Designing an antibody Fv against a Deinococcus HTH luxR-type domain-containing protein

The binder covers a surface made of two helical stretches and the loop that leads out of the first, with a further patch near the target's C-terminus at its edge. Exposed nonpolar side chains lie among several arginines here, so a partner must accommodate both greasy surface and positive charge.

The target, an HTH luxR-type domain-containing protein from Deinococcus, has this sequence: MHPLSPSHAGPAVPCTWLTDRLPLLHRVTGRFQTIWALHAAGHPDDSVAAHLQVPSATVTSAVRSLYRALAIDPDDGELARVQAAQLYRALSATRTGRPSDQS

The starting design is an antibody Fv: VH: QVQLQESGPGLVEPSGTLSLTCAVSGGSISGGHFWTWVRQTPGTGLEWIGEITSGGFANYNPSLKSRVTISVDKSKNQFSLKLSSVIAADTAAYYCARFPSREDYFDYWGQGTLVTVSS VL: DIQMTQSPSSLSASVGDRVSITCRASQNIDSNLNWYQQKPGKAPKLLINAASNLQSGVPSRVSGSGSGTDFTLTISSLQSEDFATYYCQQFDPQSITFGQGTKVEIK

Predicted starting complex, target first:
């Protein structure tokens, strides 16, 4: 999937944007990965905080840390969440030893 | 077997720039790792300086961020450290190390190189 | 910014003693904590990753425990090769931090 580029950009190079970020995905583990999954699914920070029984500020800070870790510009608003969702799908596709691959 | 080797000047003048290179052999710098600089003094122990991926994404220790740049040169299979405006407190042993993206620890270290900021 | 407080800074012990070294994180780091051993003139050697996972080739007398903010490295029966400096190390998406180190010396 191509990153959201200006419509008049030159030839697309979608692999570079994603492949450059593949090492970054595996650094996000534990509670950050849980927050990433919920954030990527579109849940607002308050809802994520309620679900995890933590202060909302904890989730907001974790989401900003997530964006920095993934090399996403946090000031891009909804684009940032869309990019986080794209990278979360890439993480899911790259998991080593997935049990469901037994067919 | 992956091996890391630091190189660079062992003596730097105050306010100068500390510049080190880490040569990677037995493996590719493009292999999905965080290429890392760590320093150590008897008084401060181990201190993480920062890291870079082969894609060029760097993270730095906030206390050093204004003075540090880490770069990768894929064609030479090397990564480098520059620390500007050095002071006596920057005298340390400098290590390069590898933090694999799919593992949660440093698996290979260089042997370390002492850099002294002249008095 | 996550700070790691490691204690004690040094300890003296005899062969056969049980020793414990602690690390406390300034905030929850789950189990994202590693333990390294370092002998003079050498790079650190990984002993334990993910708080409790013992690395291949590390004697079973070495163990790690804890999660969240409080972590412990234990050597149940100290041997001569265990006299070294020990470091904890956390990682999170933004940073890596080492504890100050604990020097384990022969008594």

Residues are numbered sequentially along each chain, not by an antibody scheme. All structures and changes in binding described here come from computation, not from experiment.

At the start, heavy-chain F34 and F57 rest on the first helical stretch, around the target's L24, and heavy-chain E51 forms a salt bridge with the target's R27. The heavy-chain CDR-H3 loop reaches the target's P23, H26 and T94. The light-chain loops meet the target's V28, T29, R31 and F32, along with S65 in the second stretch.

Step 1. Light-chain P93G and Q94L together give a predicted loss against the starting design. In CDR-L3, the proline ring lies against the target's V28 and F32, whereas glycine, with no side chain, only grazes R27. The leucine keeps the glutamine's contact with the target's S65 and adds A69. In this setting the extra contact may not make up for uncovering a nonpolar patch, though the mutations cannot be judged separately. The starting design stays.

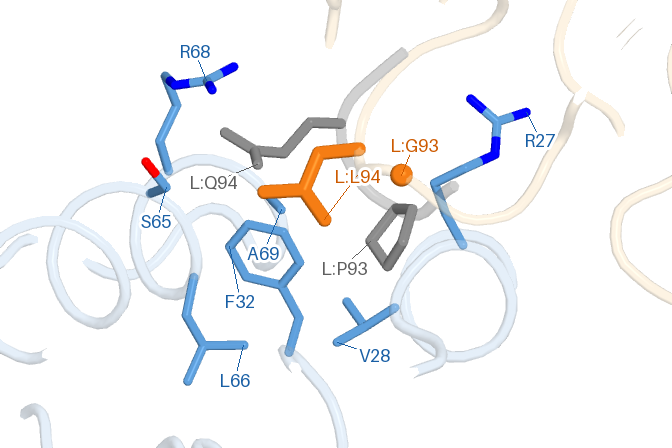
Light-chain Q94L and P93G near the target's V28, F32, S65 and A69, with the old binder laid onto the new pose, old side chains in gray, new ones in orange and target residues in blue. In every panel, a dashed line is a polar contact in that particular model; only those that persist from model to model count as bonds in the text.

Step 2. With heavy-chain F57H and F99H plus light-chain I29R and D92Y, the Fv is expected to be a much weaker binder. Heavy-chain F57, in CDR-H2, spans the target's D20, R21, L24 and A71, but the smaller, more polar histidine retains only L24. The other mutated positions have little or no contact before or after. Elsewhere, heavy-chain R102 loses its hydrogen bond to the backbone of the target's T94, and light-chain P93 leaves the target's F32. Reduced coverage at heavy-chain 57 is a plausible cause, and none of these mutations is kept.

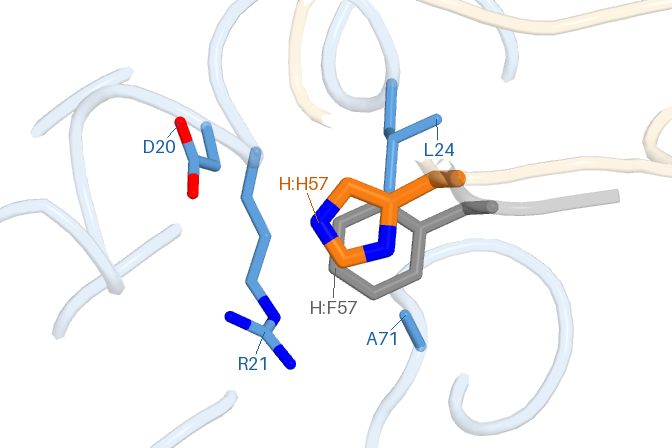
Heavy-chain F57H beside the target's D20, R21, L24 and A71.

Step 3. Heavy-chain F34Y, E51D, F57I and F99D bring a large predicted loss and are discarded. The variant cannot be placed reliably on the target, so only the old contacts can guide us. Heavy-chain F34, E51 and F57 all engage the first helical stretch. Aspartate keeps the charge of E51 but may be too short to reach the target's R27, and isoleucine lacks the broad face of F57.

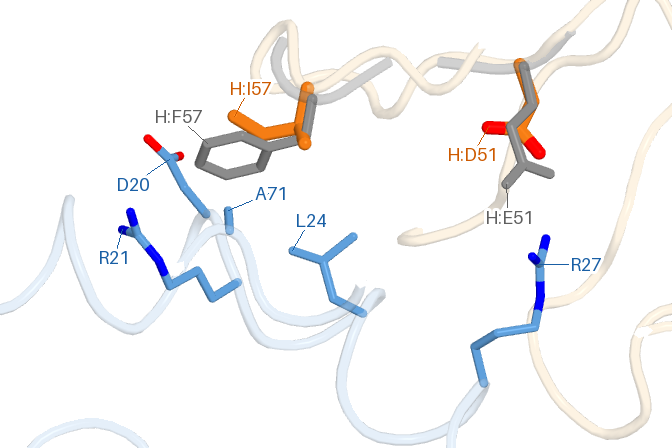
Heavy-chain F57I and E51D near the target's D20, L24, R27 and A71, with the variant laid onto the earlier design's pose.

Step 4. Heavy-chain D104N with light-chain Q94L and S95I produces a predicted gain. The CDR-H3 aspartate has no steady contact, while the asparagine hydrogen bonds to the backbone of the target's H26; unlike a carboxylate, its amide can donate to a carbonyl. Light-chain L94 extends from the target's S65 to R68 and A69, a nonpolar fit suited to an alanine and an arginine's aliphatic stem. Light-chain I95 merely brushes the target's R27. These additions seem to outweigh the loss of heavy-chain F34's contact with the target's P23 and of the bond from heavy-chain R102 to the target's T94. All three mutations carry forward in the best design so far. Notice that Q94L also appears in step 1, with different partners and the opposite result.

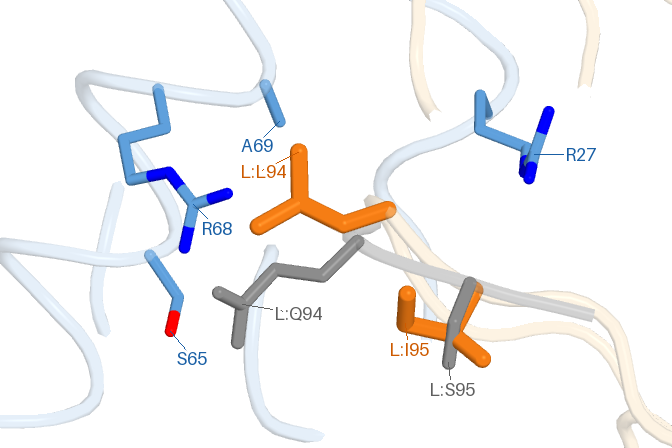
Light-chain Q94L and S95I with the target's R27, S65, R68 and A69.

Step 5. A large predicted loss follows heavy-chain F34M with light-chain N28T and N32S. In the best design so far, heavy-chain F34 sits on the target's L24 and R27, while light-chain N28 and N32, in CDR-L1, hydrogen bond to the target's R31 and T29. Both sides of the interface are thus altered at once, but the variant has no trustworthy modelled position to show which matters. It is set aside.

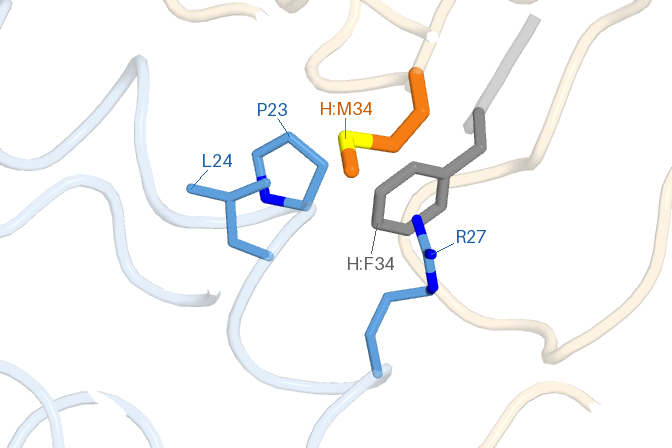
Heavy-chain F34M near the target's P23, L24 and R27.

Step 6. Heavy-chain G32L, G55A, F99Y and E103R yield what is expected to be a stronger binder. Both glycines lie at the margin of contact. Leucine in CDR-H1 now rests on the target's P23, and alanine in CDR-H2 on its D20. Heavy-chain Y99 touches the target's R27 less than the phenylalanine does, and heavy-chain 103 has no steady contact as either residue. Filling small gaps with nonpolar groups is the likeliest explanation, although no mutation is isolated. All four join the best design so far.

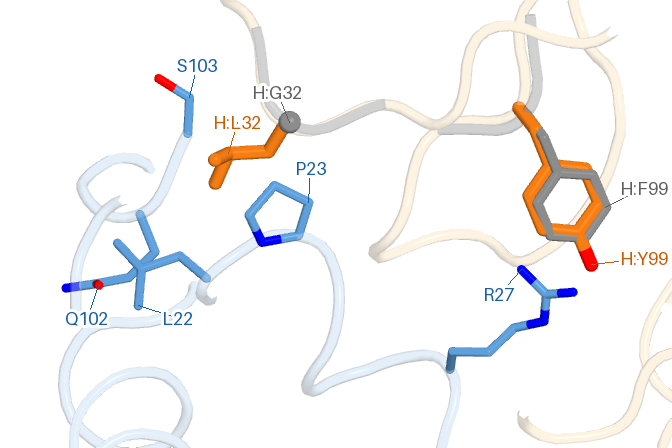
Heavy-chain G32L and F99Y with the target's L22, P23 and R27.

Step 7. Combining heavy-chain L32I with light-chain D30S and L94P gives a large predicted loss. The isoleucine keeps the target's P23 and adds L22, so the visible damage lies elsewhere. Serine gives up the aspartate's contacts with the target's G30 and R31, including a salt bridge. Proline withdraws from the target's S65, R68 and A69, and its ring may also reshape CDR-L3. Heavy-chain N104 loses its bond to the target's H26 as well, which suggests a wider shift. The best design so far is unchanged.

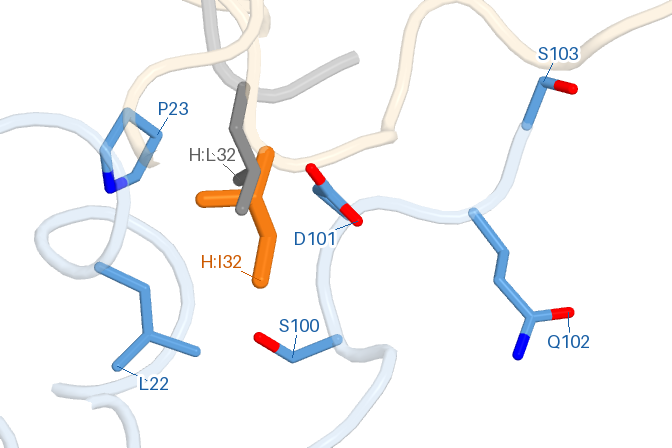
Heavy-chain L32I beside the target's L22 and P23.

Step 8. Heavy-chain S101G and light-chain P93A are expected to make a far weaker binder. The serine sits against the target's P23, which glycine only skims, and alanine does not reproduce the proline's fit on the target's V28 and F32. Light-chain D30 also lets go of the target's G30 and R31. Light-chain F91 and L94 gain backbone hydrogen bonds to the target's T29 and R27, but these apparently do not compensate. Neither mutation is retained.

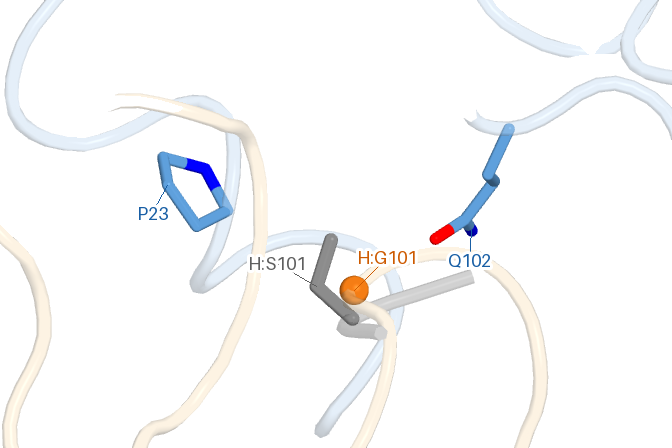
Heavy-chain S101G next to the target's P23.

Step 9. For heavy-chain F34N with T53A, the predicted loss is large. F34, here lying on the target's P23 and L24, gives way to an asparagine that hydrogen bonds to the backbone of P23. The alanine still touches the target's P23, as the threonine does. A polar amide is probably a poor exchange for hydrophobic cover in this spot. Farther off, light-chain D30 loses its salt bridge and light-chain L94 leaves the target's S65. The pair is dropped.

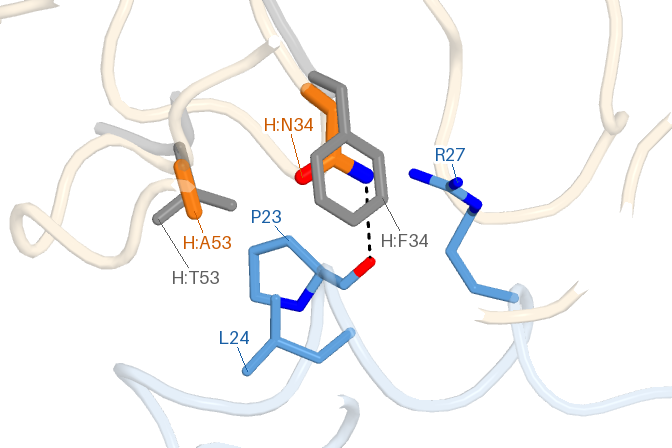
Heavy-chain F34N and T53A facing the target's P23, L24 and R27.

Step 10. Heavy-chain F57P with light-chain D30E and N32S is expected to be a much weaker binder, and is not kept. Its placement on the target is too uncertain to read new contacts. Proline removes the aromatic ring that covers the target's D20, R21, L24 and A71, while the light-chain mutations change the reach of side chains that bond to the target's R31 and T29. Any of these could contribute.

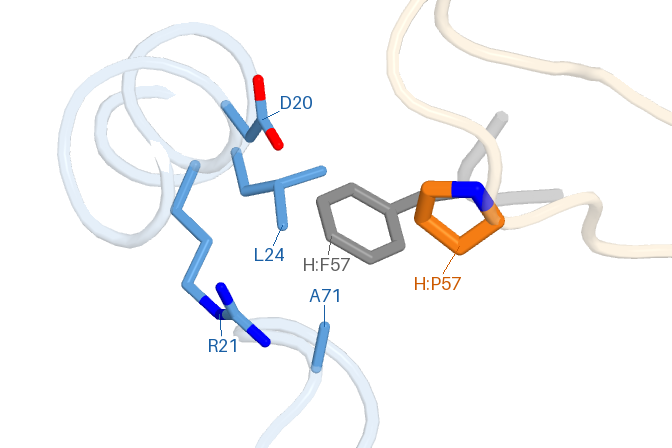
Heavy-chain F57P near the target's D20, R21, L24 and A71, with the variant laid onto the earlier design's pose.

Step 11. Heavy-chain F34L and light-chain P93G give a predicted gain. The leucine contacts the target's R27 in place of P23 and L24; heavy-chain E51 and Y99 also close on R27, and heavy-chain T53 picks up the target's L24. The glycine gives up the target's V28 and F32, but its backbone now hydrogen bonds to the target's T29. Glycine offers a backbone NH and a flexibility that proline lacks, which may permit this fit. No such bonds appear with P93G in step 1, so its value seems to depend on the surrounding sequence. Light-chain D30 loses its hold on the target's G30 and R31, showing that a gain is possible without that salt bridge. Both mutations enter the best design so far.

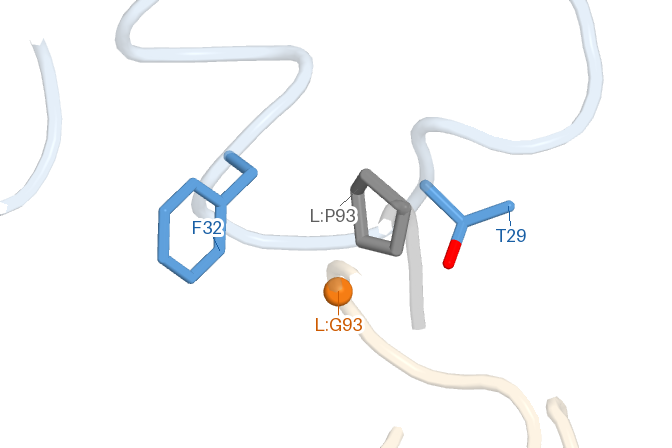
Light-chain P93G with the target's T29 and F32, the old binder laid onto the new pose.

Step 12. The set of heavy-chain A55G, F57P and S101P results in a large predicted loss. Glycine recedes from the target's D20, and proline at 57 keeps D20 and R21 but releases L24 and A71. Proline at 101 touches the target's H26 as well as P23, yet heavy-chain N104 loses its bond to that histidine's backbone. Although heavy-chain L34 and E51 move onto the target's L24, they probably cannot stand in for the aromatic ring. Nothing carries forward.

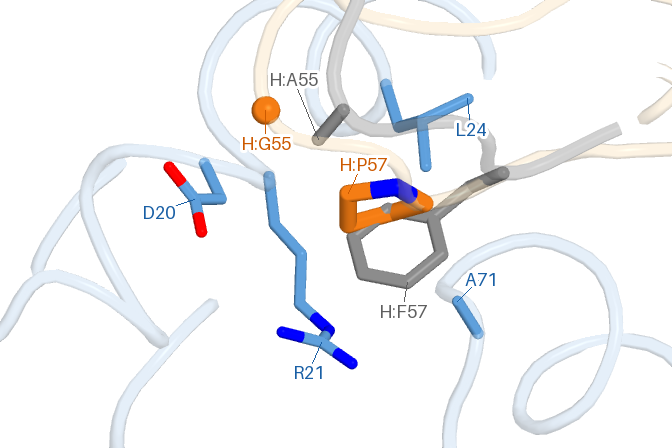
Heavy-chain F57P and A55G with the target's D20, R21, L24 and A71.

Step 13. Heavy-chain Y99L and R102G, together with light-chain N32I, are expected to give a far weaker binder. Leucine preserves the tyrosine's contact with the target's R27, and light-chain 32 only brushes the target's T29 and G30 either way. The clearest change is at heavy-chain R102, which lies along the target's H26 and again hydrogen bonds to the backbone of T94. Glycine can do neither, which likely explains much of the result, despite new bonds from light-chain D92 to the target's T29 and G30. The best design so far stands.

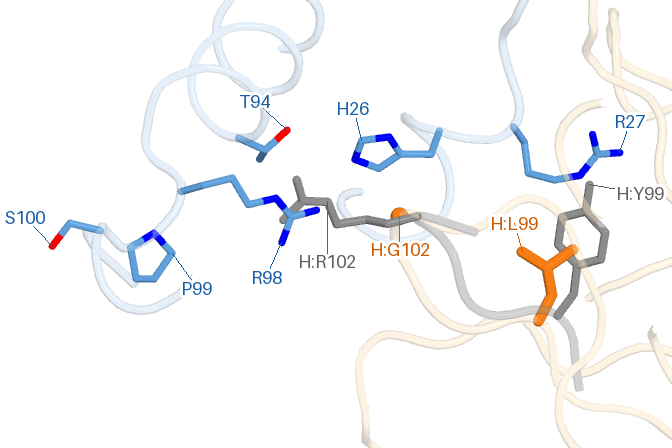
Heavy-chain R102G and Y99L near the target's H26, R27 and T94.

Step 14. Heavy-chain F57T paired with light-chain I95S shows a large predicted loss and is passed over. Threonine holds the target's L24 and A71 but falls short of D20 and R21, the reverse of proline in step 12. Light-chain 95 only skims the target's R27 with either side chain. This points to the missing phenylalanine, whose ring can bridge both halves of the patch, though an effect on the shape of CDR-L3 remains possible.

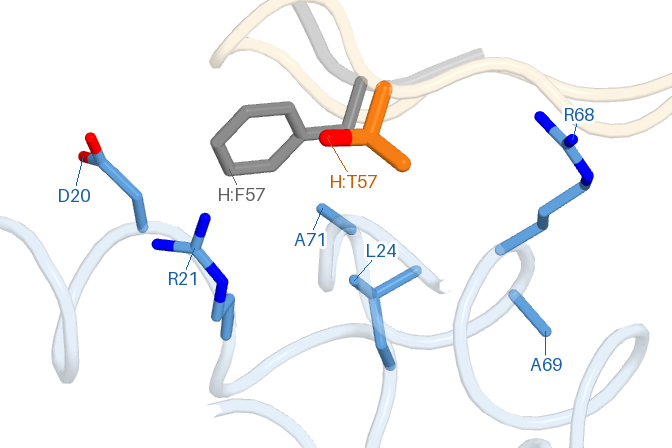
Heavy-chain F57T among the target's D20, R21, L24 and A71.

Step 15. After heavy-chain T53M and R102W, the Fv is expected to be a much weaker binder. No dependable complex emerges, so the reasons are conjecture. Methionine may crowd the place where threonine meets the target's P23 and L24, and a rigid tryptophan may not follow the arginine's path past the target's H26 to T94. Both mutations are left out.

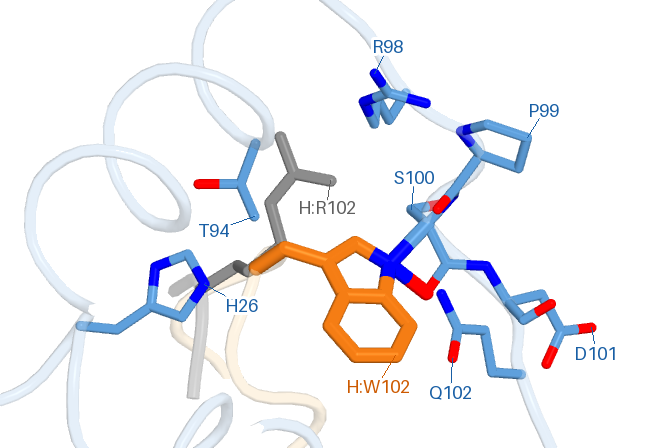
Heavy-chain R102W near the target's H26 and T94.

The best design overall is the one from step 11, which has a confidently modelled interface and is expected to be a much stronger binder than the start. It carries heavy-chain G32L, F34L, G55A, F99Y, E103R and D104N, and light-chain P93G, Q94L and S95I.

Its sequence is: VH: QVQLQESGPGLVEPSGTLSLTCAVSGGSISGLHLWTWVRQTPGTGLEWIGEITSAGFANYNPSLKSRVTISVDKSKNQFSLKLSSVIAADTAAYYCARYPSRRNYFDYWGQGTLVTVSS VL: DIQMTQSPSSLSASVGDRVSITCRASQNIDSNLNWYQQKPGKAPKLLINAASNLQSGVPSRVSGSGSGTDFTLTISSLQSEDFATYYCQQFDGLIITFGQGTKVEIK

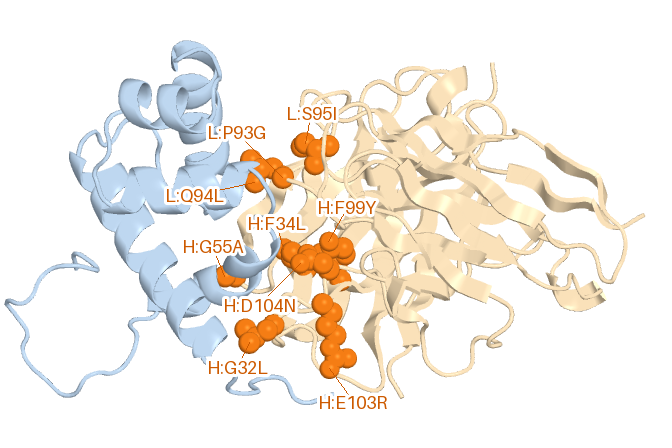
The whole final complex, with the target in pale blue, the binder in pale orange and side chains that differ from the start as orange spheres.

What does this target want? Since every step combines mutations, the preferences at single positions are inferences. The predictions favor nonpolar cover over the target's D20 to L24: a broad phenylalanine at heavy-chain 57, an aliphatic side chain at 32, and compact residues at 53, 55 and 101. The target's R27 is best met by the charge of heavy-chain E51, with heavy-chain L34 and Y99 and light-chain I96 around it. Near the target's H26 and T94, the predictions favor hydrogen-bond donors that reach the backbone, namely heavy-chain N104 and the long R102. Light-chain L94 ends up spanning the target's V28, F32, S65 and A69, and in this setting light-chain G93 lets the backbone pair with the target's T29.

The predictions disfavor variants that shrink heavy-chain 57, put a polar amide at heavy-chain 34, exchange heavy-chain R102 for glycine or tryptophan, or place proline at light-chain 94. Heavy-chain K65 remains close to the target's R68, a like-charge pairing whose effect is untested.